The nanobody covered a mostly hydrophobic patch of loops and an adjoining helix on its target, a glycosyl transferase family 1 domain-containing protein from Bacillus coahuilensis. All structures and outcomes here came from a model, so they are plausible predictions that no experiment has checked.

Target sequence: MFSTTFLEGLYDNVTGYSGSLTFSTLALRASTCQSKSLYVYLQNDQDFLEAITKGAIAVVVNKKMNLPSFVPTLFPVFYVEDTVQFIRQFLAKLKEEDTTKWEKILEMIEKELTSPFPINTSFLVKLESYKKSIEK

Starting nanobody: EVQLVESGGGLVQAGGSLRLSCAASGSISEIVGAGWYRQAPGKQRVVVASIDDDGRTKYSNSVKGRFTISRDNAKNTVYLQMNSLKPEDTAVYYCWLFIPEDGFYWGQGTQVTVSS

Predicted structure:
């Protein structure tokens, strides 16, 4: 569990609801979203509506992305330069603040790396490189 | 625990009217936003209307001037008044509510069928 305050410094801009939110987890796939998920939109997951329907309450997107017209104006959208870099910065911050949660999120990422239905090959290569950089 | 109950759907002739309701049950805090989606057979789900806690409304072009979204905070209920209904309005209508302390809540959908 983490809040919008935890995300400060990790994004360039936000639109939609500006108040405080509490997220249950980070999700890398629309299909793994659950109640109060923060969904990180990666290029090969096209079902933005599935993420919202499954319980995502905010999304992280590349700042150049055009949102689908069905996204409610009030739905929080965090714009970042690079979604992989966002994940790296998120993990670095989490490691310093809550090692137990950091380990749980890292396990989730490892499941994505070994999934028979990978999100994106290019993304997986970037994540694997990141995983090696944090093994100290 | 919060649950949504949608009602007011059904079968209506073209030119007719329906009023959809979406009521939240349970002990809930402030609803800061609400809206309706619809999904026609074989099509993607699309936005119909939304309303925020300032009372600002937005409508898709296909329903603007015919549909009105409103809310009753005392009853924790959101309404969609649908006038001048057309066969192309036939769809399952889904409501959503946003309650910051709890998150987004989604209705199970209610069928609206408009016959010609």
């Amino acid at each position: 569990m983490f809040s919008t305050t935890f995300l400060e410094g990790l994004y360039d801009n936000v639109t939609g609801y500006s108040g405080s939110l509490t997220f249950s987890t980070l999700a890398l796939r629309a299909s793994t979203c659950q109640s109060k998920s923060l969904y990180v939109y990666l290029q090969n997951d096209q079902d933005f509506l599935e993420a919202i329907t499954k319980g995502a309450i905010a999304v992280v997107v590349n700042k150049k992305m055009n949102l689908p017209s069905f996204v409610p104006t009030l739905f929080p959208v965090f714009y970042v330069e690079d979604t992989v870099q966002f994940i790296r910065q998120f993990l670095a911050k989490l490691k310093e603040e809550d090692t137990t949660k950091w380990e749980k999120i890292l396990e989730m990422i490892e499941k994505e790396l070994t999934s028979p239905f990978p999100i994106n090959t290019s993304f997986l290569v970037k994540l694997e490189s990141y995983k090696k950089s944090i093994e100290k | 625990e919060v649950q949504l109950v949608e009602s007011g759907g059904g079968l209506v002739q073209a030119g007719g009217s329906l009023r959809l309701s979406c009521a939240a049950s349970g002990s809930i805090s402030e609803i800061v936003g609400a809206g309706w989606y619809r999904q026609a057979p074989g099509k993607q789900r699309v936005v119909v209307a939304s309303i925020d806690d300032d009372g600002r409304t937005k409508y898709s072009n296909s329903v603007k001037g015919r549909f009105t979204i409103s809310r009753d905070n005392a009853k924790n209920t959101v309404y969609l008044q649908m006038n001048s209904l057309k066969p192309e309005d036939t769809a399952v209508y889904y409501c959503w509510l946003f309650i910051p302390e709890d998150g987004f809540y989604w209705g199970q959908g209610t069928q609206v069928t408009v016959s010609s």

Numbering is sequential along each chain, not by an antibody scheme. At the start, binder V32, F98 and P100 gathered around target Y17, and binder F104 lay against target I57 and F75. Binder Y37 and W96 met target P72, while binder R45 and W106 covered the helix. Each edit was made to the best binder so far, called the parent sequence.

## Design 1: V32L

The predicted verdict on V32L was inconsequential. In CDR1, valine had rested against target Y17, whereas the longer leucine could not be placed reliably. The extra carbon brought no evident benefit, and valine stayed.

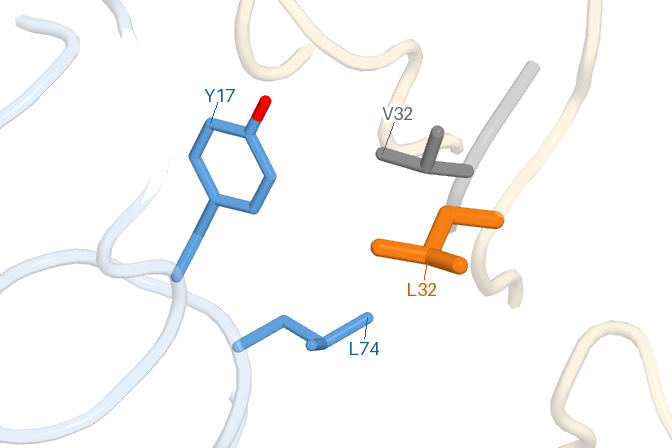
V32L near target Y17 and L74, with the old side chain in gray, the new one in orange and target residues in blue. Each close-up shows one of several predicted models, with close polar atoms joined by dashes; the discussion ignores those that don't recur across predictions.

## Design 2: A34G

Against the target, A34G made for a better predicted binder. This CDR1 alanine had no consistent contact, and glycine only grazed target L74. Such a light touch hardly explains the gain, though removing the methyl may have let neighbouring residues settle closer. A34G was carried forward.

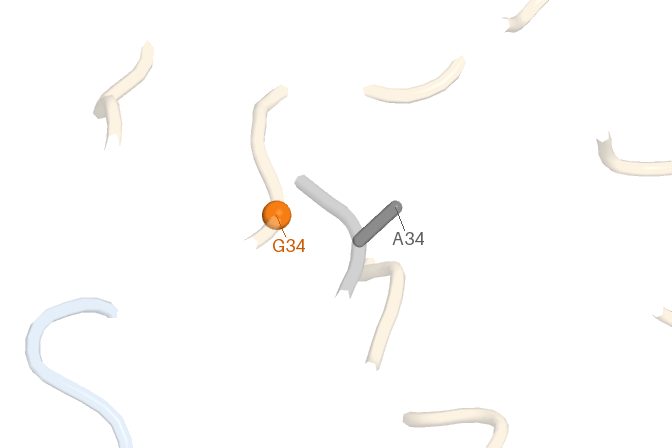
A34G in the binder, with no target residue close enough to be drawn.

## Design 3: D52R

Modelling placed D52R below the parent sequence. The CDR2 aspartate had leaned on target L74, and arginine found no well-defined position. A long, positively charged side chain was probably harder to accommodate beside that leucine.

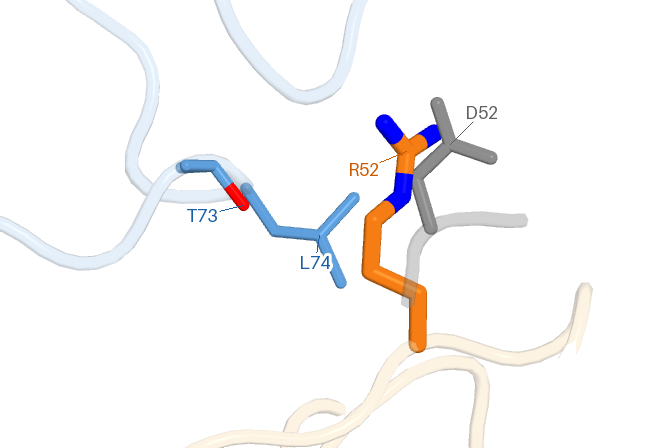
D52R beside target T73 and L74.

## Design 4: W96M

The W96M variant was predicted to be detrimental. In CDR3, tryptophan had covered target P72 and L74, while methionine's placement was uncertain. Aromatic rings stack well against proline, and a thin, flexible chain likely could not replace that broad face.

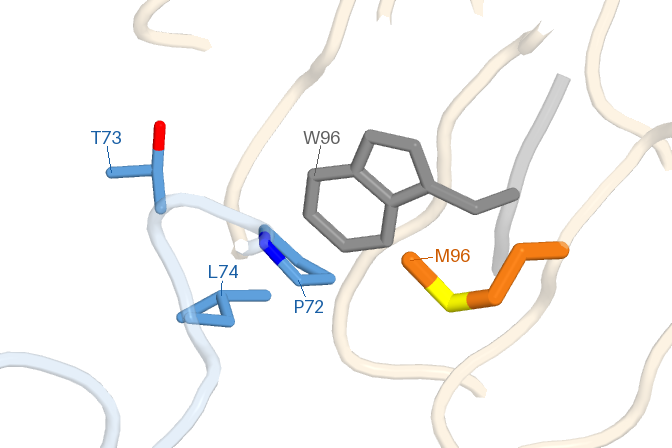
W96M with target P72, T73 and L74.

## Design 5: F104Y

F104Y made for a far worse binder in the model. In the parent sequence, this CDR3 phenylalanine sat among target P72, L74, F75 and P76, but tyrosine had no dependable fit. Its added hydroxyl may have lacked both room and a polar partner in that greasy cluster.

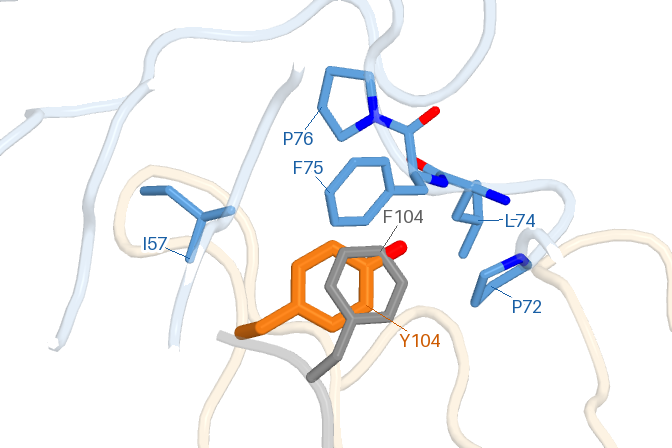
F104Y among target I57, P72, L74, F75 and P76.

## Design 6: S50G

The prediction put S50G below the parent sequence. The CDR2 serine had hydrogen-bonded to target T73, and glycine kept no lasting contact. Losing the hydroxyl was the simplest explanation, although a looser backbone could also have contributed.

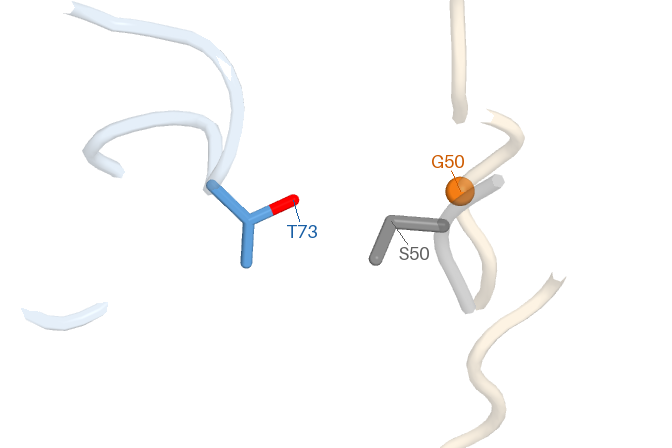
S50G next to target T73.

## Design 7: G103Y

The computed verdict on G103Y was strongly detrimental. This CDR3 glycine had just brushed target I57, and the model could not settle on a position for tyrosine. The ring may have crowded the interface or disturbed a backbone shape that depended on glycine.

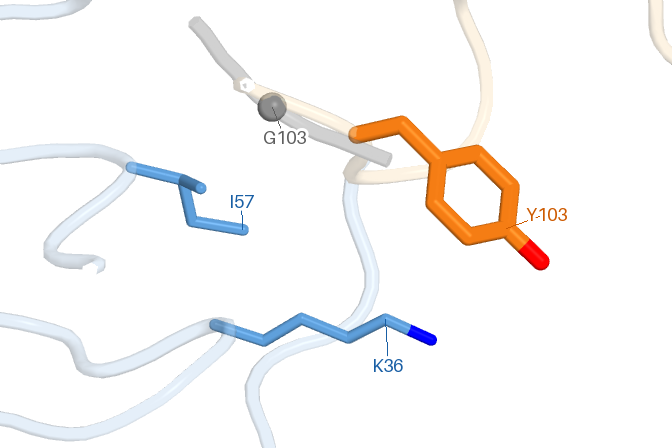
G103Y near target K36 and I57.

## Design 8: F104M

F104M gave a binder expected to be better against the target. Methionine kept target P72 and F75 but gave up phenylalanine's contacts with L74 and P76. Binder V32 picked up target L74, binder F98 reached target P76, and binder D102 formed a salt bridge with target K36.

Taken with the tyrosine result, this suggested that a slimmer, flexible, nonpolar side chain let the surrounding loops seat better. F104M joined A34G in the parent sequence.

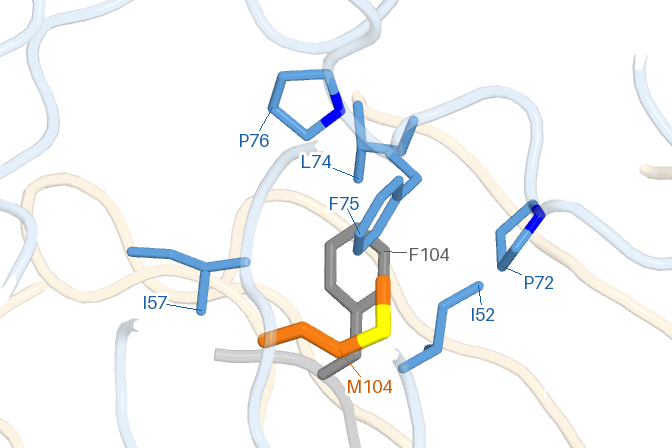
F104M among target I52, I57, P72, L74, F75 and P76.

## Design 9: G33L

Modelling left G33L far below the parent sequence. The CDR1 glycine had made only glancing contact with target L74, and leucine's position was unresolved. A light contact need not mean spare room, and there was probably too little here for a branched side chain.

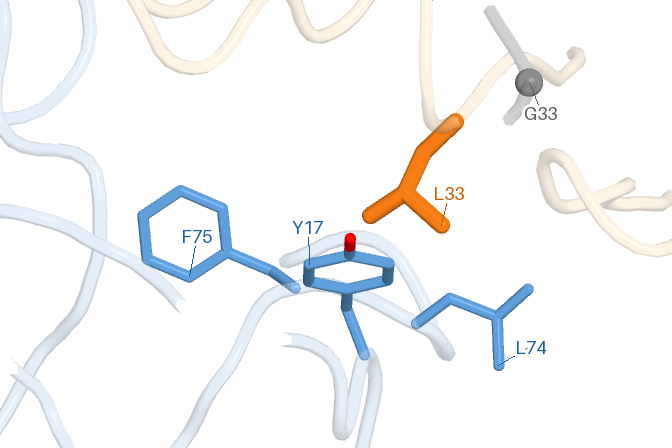
G33L near target Y17, L74 and F75.

## Design 10: G103V

G103V came out as severely detrimental in the prediction. Glycine had skimmed target L21 and I57, while valine could not be located with any certainty. Valine is much smaller than the tyrosine tried earlier, so even modest bulk, or the loss of glycine's backbone freedom, seemed costly.

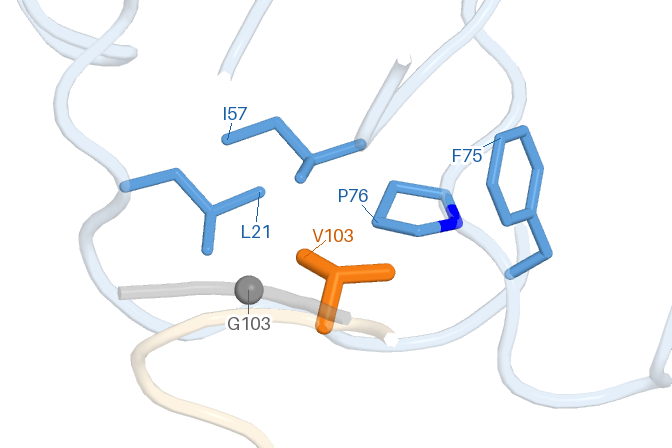
G103V with target L21, I57, F75 and P76.

## Design 11: D102N

Against the target, D102N made for a much worse predicted binder. The CDR3 aspartate's salt bridge to target K36 gave way to faint contacts with target K36 and I57. Asparagine is nearly the same shape but neutral, which pointed to the lost charge pairing as a possible cause, at least in this parent sequence.

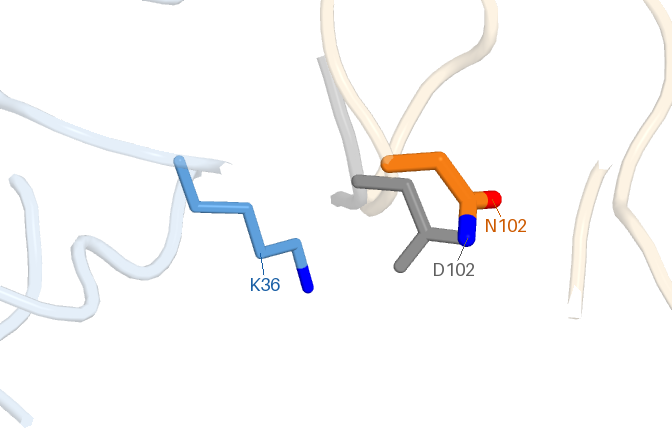
D102N beside target K36.

## Design 12: P100D

The model ranked P100D above the parent sequence. The CDR3 proline had by now only a marginal contact with target Y17, whereas aspartate both pressed against it and hydrogen-bonded to it. Tyrosine's hydroxyl is a good partner for a carboxylate, which plausibly explained the gain. The parent sequence became A34G+P100D+F104M.

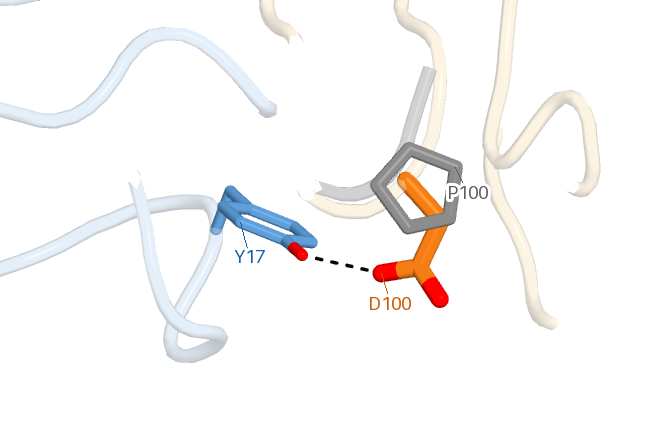
P100D next to target Y17.

## Design 13: F98W

The F98W variant was predicted to make little difference. In CDR3, tryptophan kept phenylalanine's contacts with target Y17, L21 and P76 and added I57, L74 and F75. Binder M104 also reached target I52. The contacts did not explain why this wider coverage brought no gain, and phenylalanine stayed.

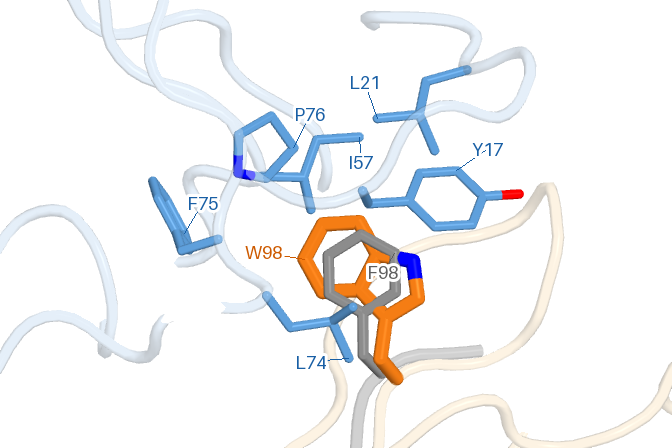
F98W among target Y17, L21, I57, L74, F75 and P76.

## Design 14: K58T

K58T left the modelled binder about as good as before. The CDR2 lysine had hydrogen-bonded to target T73, and threonine made no persistent contact. That bond appeared dispensable, perhaps because tethering a flexible lysine costs about as much as it returns. The edit was not kept.

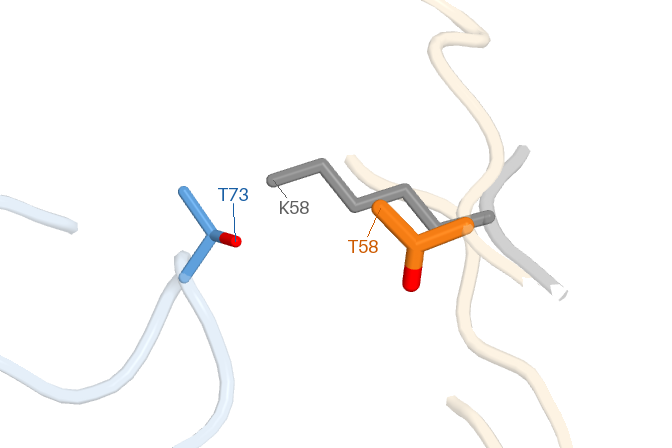
K58T near target T73.

## Design 15: D100E

The prediction placed D100E level with the parent sequence. Glutamate reproduced both the hydrogen bond and the packing with target Y17, suggesting that the carboxylate mattered more than the length of its arm. Aspartate was retained.

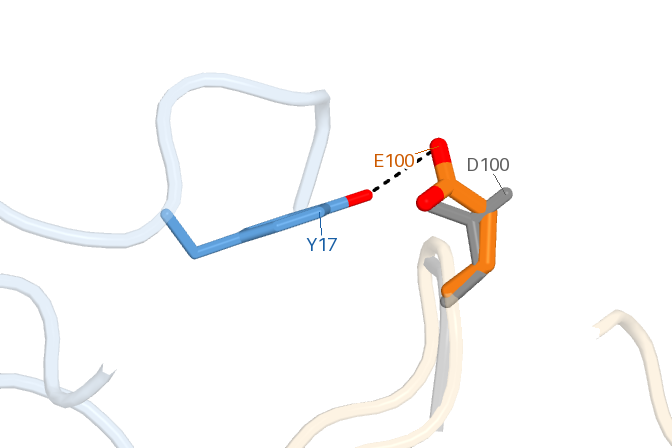
D100E beside target Y17.

## Design 16: D102M

The computed effect of D102M was inconsequential. The salt bridge to target K36 was replaced by a backbone hydrogen bond to the same residue, so a charge here was not essential. That bond, or the D100 acquired since, may have cushioned the loss, but the contrast with asparagine remained unresolved. Binder D102 stayed.

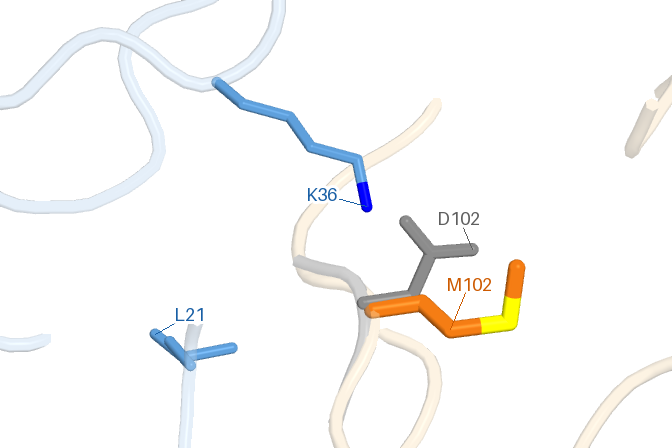
D102M with target L21 and K36.

## Design 17: G103F

G103F made for a far poorer predicted binder. Glycine's slight contacts with target L21 and I57 gave way to a phenylalanine with no clear placement. As with tyrosine and valine, tight space or a need for glycine's backbone angles could have been responsible.

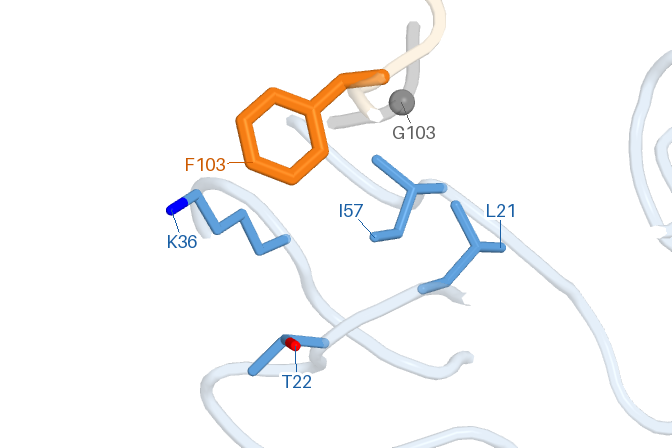
G103F near target L21, T22, K36 and I57.

## What the predictions favored

The best design overall was A34G+P100D+F104M. It was predicted to be far better than the starting nanobody, with moderate confidence in its modelled interface.

Final nanobody: EVQLVESGGGLVQAGGSLRLSCAASGSISEIVGGGWYRQAPGKQRVVVASIDDDGRTKYSNSVKGRFTISRDNAKNTVYLQMNSLKPEDTAVYYCWLFIDEDGMYWGQGTQVTVSS

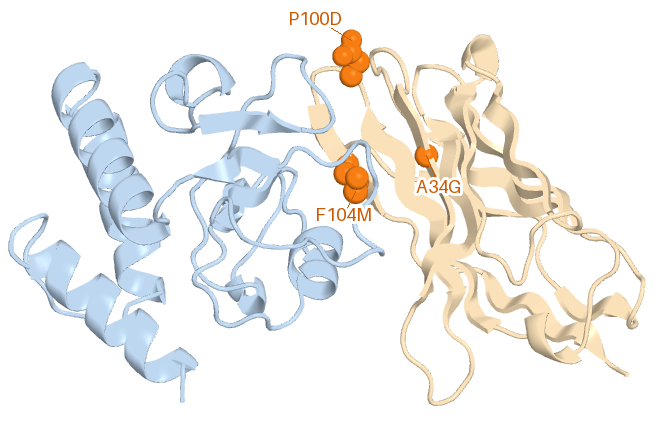
The whole final complex, with the target in pale blue, the binder in pale orange and the side chains that differ from the start as orange spheres.

The predictions favored a nonpolar centre over the target loop from P72 to P76. On the binder, that meant tryptophan at 96, phenylalanine or tryptophan at 98, and flexible methionine at 104. Framework Y37, R45, V47 and W106 covered target F70 and the helix, though none was varied.

Around that centre, the model preferred an acidic side chain at binder 100 for target Y17, serine at binder 50 for target T73, and aspartate over arginine at binder 52. Facing target K36, binder 102 accepted aspartate or methionine, while asparagine fared badly. Binder 32 and 58 each tolerated the one alternative tried.

Glycine was favored at binder 33, 34 and 103. The clearest things to avoid were added bulk at 33 or 103 and tyrosine at 104, since this surface appeared to reward a close fit more than larger side chains.